An arginine projects from one end of a helical surface on the hemerythrin-like metal-binding protein from Nitrospirota, the target of this nanobody design. The binding effects described here, like the structures, were computed and were not measured in a laboratory.

Target sequence: MIQWDDSLSTGVKEIDDQHKEIIARINKLVSMTDKEKEVELDKTLRFLGGYVIDHFNHEEEYMIKYQYPEYDEHKGEHIKFLKSYSSLKKLFDSEGSSSLIINATEKQAVEWLVKHIQQIDKKMAFFLKSRMKKA

Starting nanobody: DVQLVESGGGVVQPGGSLRLSCVASGYDFIYFIVGWYRQAPGKEREKVAHITLIGRTNYADSAKGRFTISRDESKNTVYLQMNSLRPEDTAAYYCRADDRVEQVDYWGQGTLVTVSS

This is the structural model for those sequences.
């Protein structure tokens, strides 16, 4: 379960709002009972994937617009996450809601997201804010 | 296998309107960003607009206020409504589906839009 606090804020409202929505979707995924997963897991995974893709595209558009020097490295982290997410979805589609596989992937996604925001997104946001003030 | 088919192009007078359609076939559309690009003679292909699965849109400056991208999931179709058309909008318009997981792009064959009196 991820709790929002100021250590997760990038200082860019639109990015922070998107991070909050992704956190809410991950928290819903982590908090589901086995009964809830039988009914809602596919829908929850679909919305999480769509939100994450939209969010990553939005960050990448900002990085291109303002010529962020570490664009390739940051995009590389997004691609790695999306491949991991796609593998989880494929496994769910073929084997259903195995609690062992799903729990391991949920833990990995939580840890990746917090690290990504604190170390990668905040560095990007610091750069972007200096360029956005001149606009 | 993903296939994109554009339609709705044609000849129109300045100030007129056209609605382009992009019909997609294939599964796993949830990982795609779908958009419209255009290429005028002698120019590089440029983005016009895109839309994500959750419905977030992005427009090039040249399209803002005149063009609207939308989608109909039940028909696997993305639309570009083009209003207040100008001669500089004359181009071949292409549908693109960007597969962010596999890092490949799918393109349609294009539909021609001509704005002239």
């Amino acid at each position: 379960m991820i709790q929002w606090d100021d250590s997760l804020s990038t200082g860019v409202k639109e990015i922070d709002d998107q991070h909050k929505e992704i956190i809410a979707r991950i928290n819903k995924l982590v908090s589901m009972t086995d009964k809830e997963k039988e009914v809602e897991l596919d829908k929850t995974l679909r919305f999480l994937g769509g939100y994450v893709i939209d969010h990553f595209n939005h960050e990448e558009e900002y990085m291109i617009k303002y010529q962020y020097p570490e664009y390739d490295e940051h995009k590389g982290e997004h691609i790695k996450f999306l491949k991991s997410y796609s593998s989880l979805k494929k496994l769910f589609d073929s084997e259903g809601s195995s609690s062992l596989i799903i729990n391991a992937t949920e833990k990995q996604a939580v840890e990746w997201l917090v690290k990504h925001i604190q170390q990668i997104d905040k560095k990007m946001a610091f750069f972007l804010k200096s360029r956005m003030k001149k606009a | 296998d993903v296939q994109l088919v554009e339609s709705g192009g044609g000849v129109v007078q300045p100030g007129g309107s056209l609605r382009l359609s992009c019909v997609a076939s294939g599964y796993d559309f949830i990982y795609f960003i779908v958009g419209w690009y255009r290429q005028a003679p002698g120019k590089e292909r440029e983005k016009v607009a895109h839309i994500t699965l959750i419905g977030r849109t992005n427009y090039a400056d040249s399209a803002k206020g005149r063009f609207t991208i939308s989608r109909d999931e039940s028909k696997n179709t993305v639309y570009l409504q083009m209003n207040s058309l100008r001669p500089e909008d004359t181009a071949a318009y292409y549908c693109r589906a960007d597969d962010r997981v596999e890092q490949v792009d799918y393109w349609g064959q294009g539909t021609l839009v001509t704005v002239s009196s």

Residues were numbered sequentially along each chain, not by an antibody scheme. Initially, the nanobody's CDR1 lay against target Arg46, Ile53 and Tyr85, CDR2 centred on target Asp54, and CDR3 reached target Glu60, Ile79 and Ser86. Each step altered the working design, the best so far, and was compared with it. All substitutions were in the nanobody.

In the first step, Arg56Ile in CDR2 was expected to reduce affinity. The arginine had formed salt bridges with target Glu14 and Asp54, whereas isoleucine found no stable partner and the pose shifted. This acidic patch probably called for a long, positive side chain.

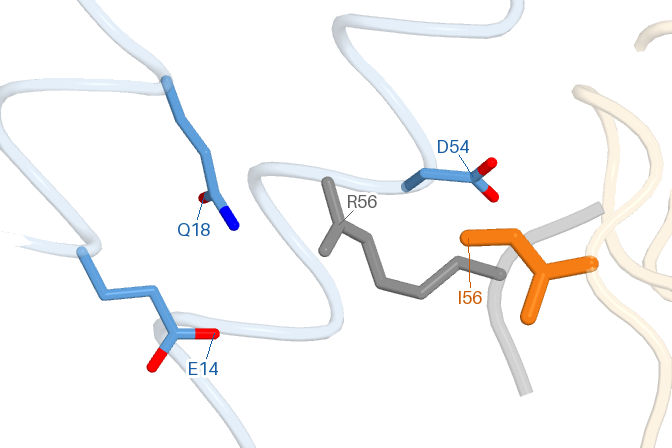
Arg56Ile beside target Glu14, Gln18 and Asp54, with the old side chain gray, the new one orange and target residues blue. Dashes in these pictures mark polar contacts in a single prediction; the text counts only contacts that most of the models share.

Thr52Asn, also in CDR2, decreased predicted affinity. Asparagine kept the hydrogen bond to target Asp54 but not threonine's packing against it, and nanobody Ile54 lost that contact too. The compact, branched threonine apparently fitted better.

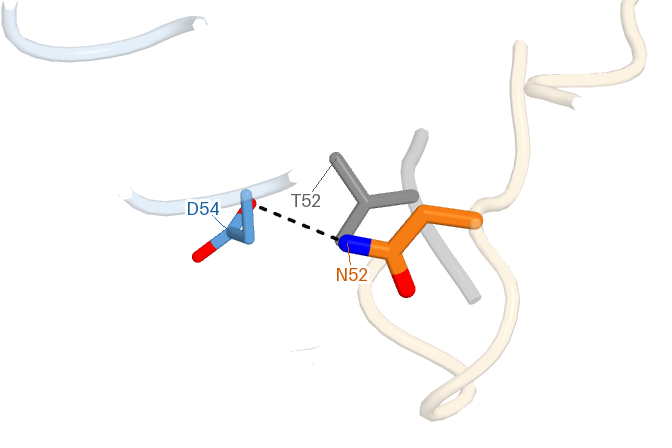
Thr52Asn with target Asp54.

Arg100Gln in CDR3 was predicted to be advantageous and entered the working design. A salt bridge with target Glu60 gave way to packing on target Ile53. A shorter, neutral side chain may have been easier to accommodate beside that hydrophobic residue.

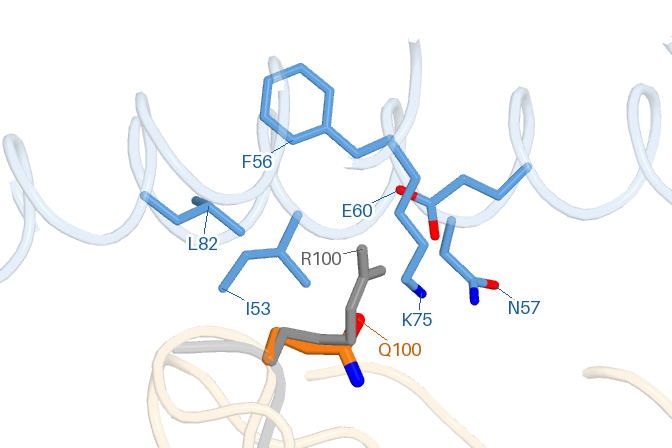
Arg100Gln among target Ile53, Phe56, Asn57, Glu60, Lys75 and Leu82.

Asn58Lys in CDR2 left predicted affinity essentially unchanged and was not retained. Lysine turned a marginal contact with target Glu61 into a salt bridge, but nanobody His50 lost its hydrogen bond to the same glutamate, possibly offsetting the gain.

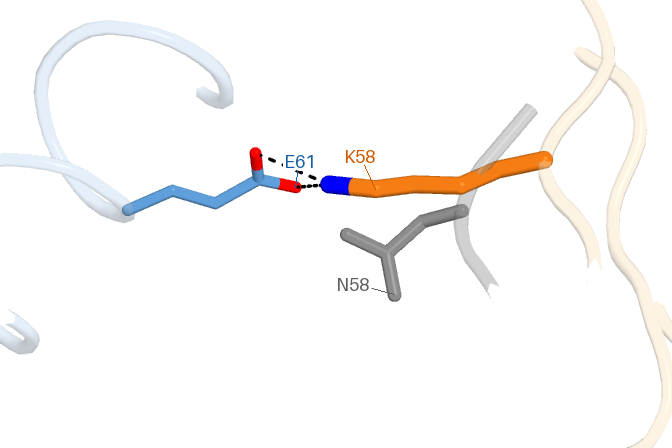
Asn58Lys with target Glu61.

With Gln100His, predicted affinity decreased. Histidine still lay on target Ile53, added packing on Asn57 and Leu82, and hydrogen-bonded to Glu60, while nanobody Val101 left target Ser86. The rigid ring may have gained its contacts at its neighbour's expense.

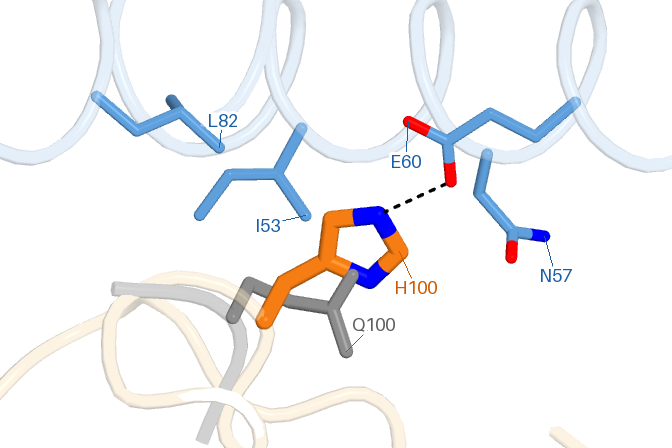
Gln100His with target Ile53, Asn57, Glu60 and Leu82.

The CDR1 pair Asp28Lys and Tyr31Lys was predicted to be damaging. Asp28 had formed a salt bridge with target Arg46, and Tyr31 had covered target Ile53, Tyr85 and Ser86. Neither lysine made a lasting contact. Positive charge probably suited this arginine-bearing region poorly, although the two effects could not be separated.

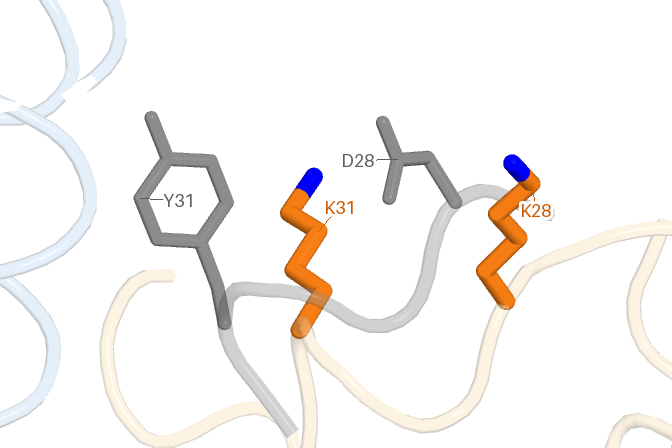
Asp28Lys and Tyr31Lys, with the old binder overlaid on the new pose and no target residue near enough to draw.

Ile30Asp in CDR1 was predicted to be tolerated, with no clear gain, and was set aside. Packing on target Arg46 became a salt bridge, but nanobody Asp28 lost its own bridge to that arginine. In effect, the ion pair changed hands.

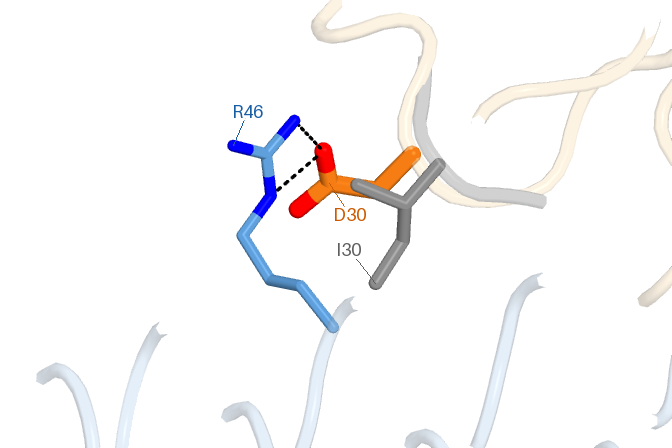
Ile30Asp with target Arg46.

Tyr31Trp was expected to enhance affinity and was carried forward. Tryptophan preserved the contacts with target Ile53, Tyr85 and Ser86 and extended to Lys89. Its broader ring probably covered more of the helix surface, including the lysine's aliphatic stem.

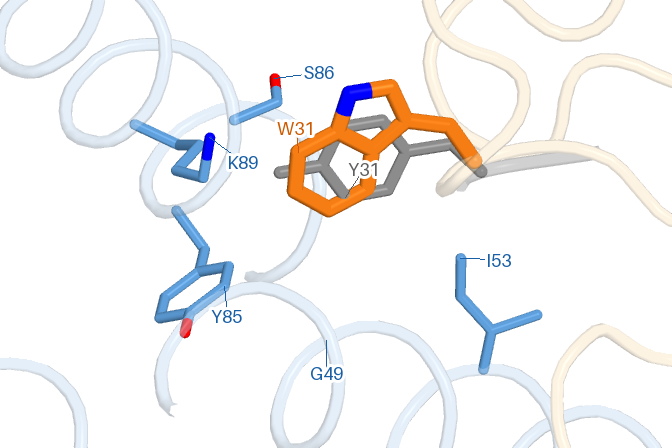
Tyr31Trp with target Gly49, Ile53, Tyr85, Ser86 and Lys89.

Together, Trp31Phe and Gln100Tyr lowered predicted affinity. Phenylalanine lay on target Gly49 and Ile53 but relinquished Tyr85, Ser86 and Lys89. Tyrosine packed widely, including on target Phe56, His78, Ile79 and Leu82, and hydrogen-bonded to Glu60. Either substitution could have been responsible, but a richer set of contacts at position 100 again brought no overall gain.

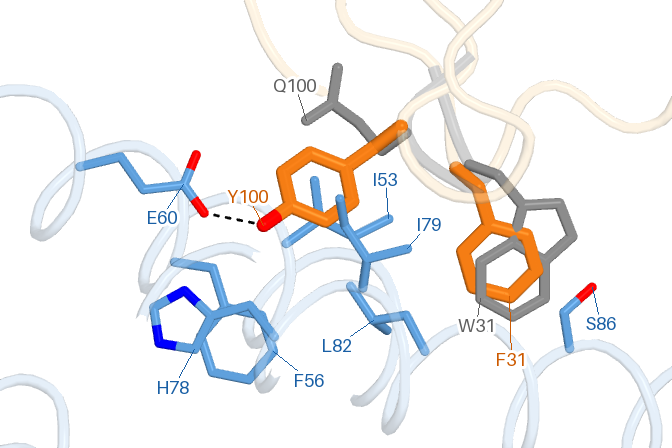
Trp31Phe and Gln100Tyr with target Ile53, Phe56, Glu60, His78, Ile79, Leu82 and Ser86.

Glu102Asp in CDR3 had little effect on predicted affinity and was not kept. Glutamate had only grazed target Lys90, and the shorter aspartate had no steady partner, suggesting a peripheral position.

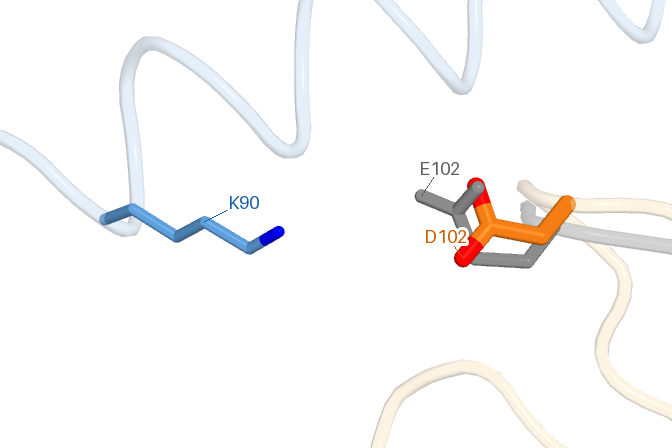
Glu102Asp with target Lys90.

Predicted affinity fell with Asp28Tyr. Tyrosine packed on target Lys90 and hydrogen-bonded to Asp93, but the salt bridge to Arg46 disappeared, as did the packing of nanobody Ile33 on target Ile53 and Asn57. The new contacts seemingly could not replace the old.

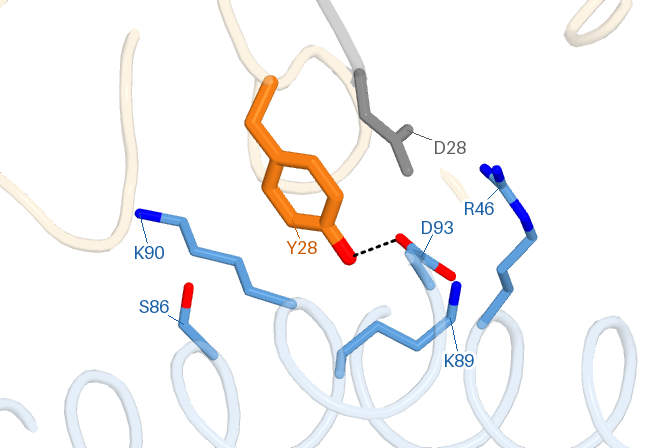
Asp28Tyr with target Arg46, Ser86, Lys89, Lys90 and Asp93.

Asp28Trp combined with Trp31Phe was predicted to be severely damaging. Trp28 rested on target Asp42, Arg46 and Lys89 but could not form a salt bridge, and Phe31 fell short of Lys89. Nanobody Ile33 again lost its packing. Losing both the charge and the broader ring may have compounded the cost.

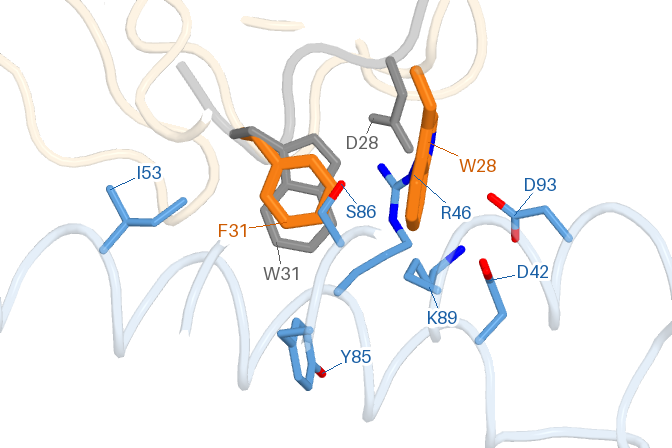
Asp28Trp and Trp31Phe with target Asp42, Arg46, Ile53, Tyr85, Ser86, Lys89 and Asp93.

Val101Glu in CDR3 was expected to reduce affinity. Valine had packed on target Leu82, Lys83 and Ser86. Glutamate gained a hydrogen bond to Ser86 but gave up Leu82, and nanobody Arg56 lost a salt bridge with target Glu61. A small hydrophobic group probably matched the leucine better.

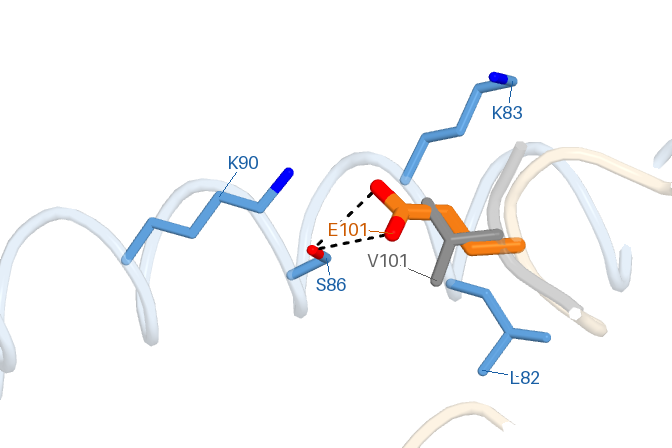
Val101Glu with target Leu82, Lys83, Ser86 and Lys90.

Leu53Phe and Ile54Leu in CDR2 increased predicted affinity, and both joined the working design. Position 53 moved from target Gly50 to Arg46, where an aromatic ring could lie along the arginine. Position 54 kept target Gly50 and Tyr51 and exchanged Asp54 for Phe47, a more natural partner for a hydrocarbon. Neither substitution was tested alone.

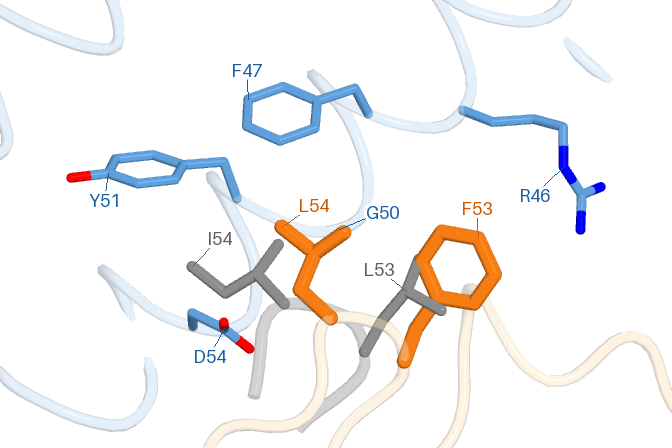
Leu53Phe and Ile54Leu with target Arg46, Phe47, Gly50, Tyr51 and Asp54.

Asn58Lys, revisited in this background, was expected to enhance affinity and was adopted. Asparagine had no stable contact, whereas lysine formed a salt bridge with target Glu61. The hydrogen bond from nanobody His50 had already gone in the preceding step, which may explain why the bridge now gave a net benefit.

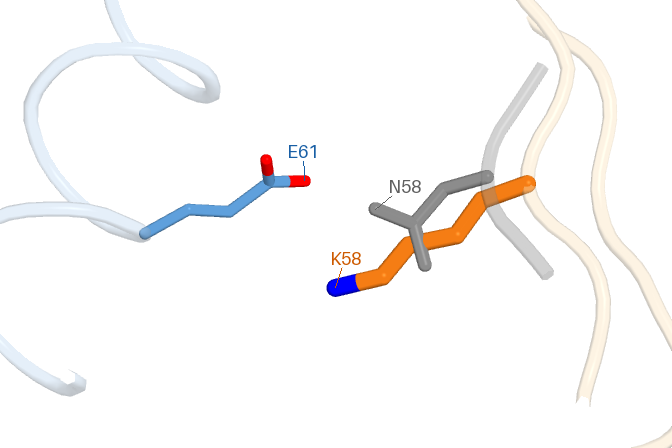
Asn58Lys with target Glu61.

When Ile30Asp was repeated, predicted affinity decreased sharply. Aspartate again took over the Arg46 salt bridge from nanobody Asp28, but it also lost the contact that isoleucine now made with target Gly49. Position 30 may have become more enclosed and less hospitable to charge, though the contacts did not fully explain the size of the loss.

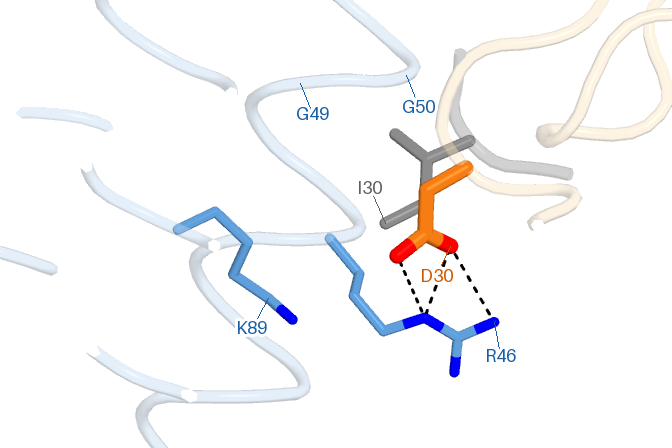
Ile30Asp with target Arg46, Gly49, Gly50 and Lys89.

Ile30Pro was expected to reduce affinity greatly. Proline scarcely reached target Arg46 and lost Gly49, and nanobody Arg56 no longer packed on target Asp54. Isoleucine's hydrophobic reach was probably needed in this background, and proline may also have constrained the loop.

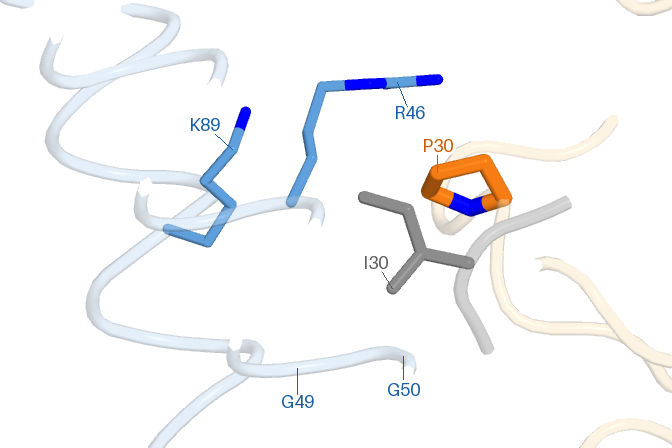
Ile30Pro with target Arg46, Gly49, Gly50 and Lys89.

The best design overall carried Tyr31Trp, Leu53Phe, Ile54Leu, Asn58Lys and Arg100Gln. Its predicted affinity was far higher than that of the starting nanobody, and its interface was modelled with confidence.

Final nanobody: DVQLVESGGGVVQPGGSLRLSCVASGYDFIWFIVGWYRQAPGKEREKVAHITFLGRTKYADSAKGRFTISRDESKNTVYLQMNSLRPEDTAAYYCRADDQVEQVDYWGQGTLVTVSS

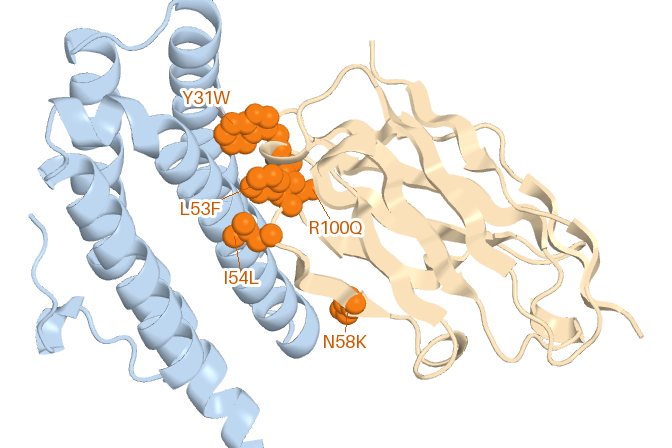
The final complex, with the target pale blue, the binder pale orange and side chains that differ from the start shown as orange spheres.

The predictions favored a binder that surrounded target Arg46 with both negative charge (Asp28 and framework Glu73) and nonpolar packing (Ile30 and Phe53). They favored a broad aromatic, Trp31, over target Tyr85, Ser86 and Lys89, and aliphatic side chains on the hydrophobic patches: Leu54 on target Phe47, Gly50 and Tyr51, and Val101 on target Leu82. Target Asp54 and Glu61 were best served by a compact hydrogen-bonding Thr52 and the positive Arg56 and Lys58. A neutral, flexible Gln100 suited target Ile53 and Asn57.

Designs fared worse in the predictions when they removed the charge at nanobody position 28 or 56, placed a ring at 100 or an acid at 101, or replaced Ile30 once its surroundings had changed. Additional contacts were not enough in themselves, and a new salt bridge was predicted to help when it displaced no existing interaction.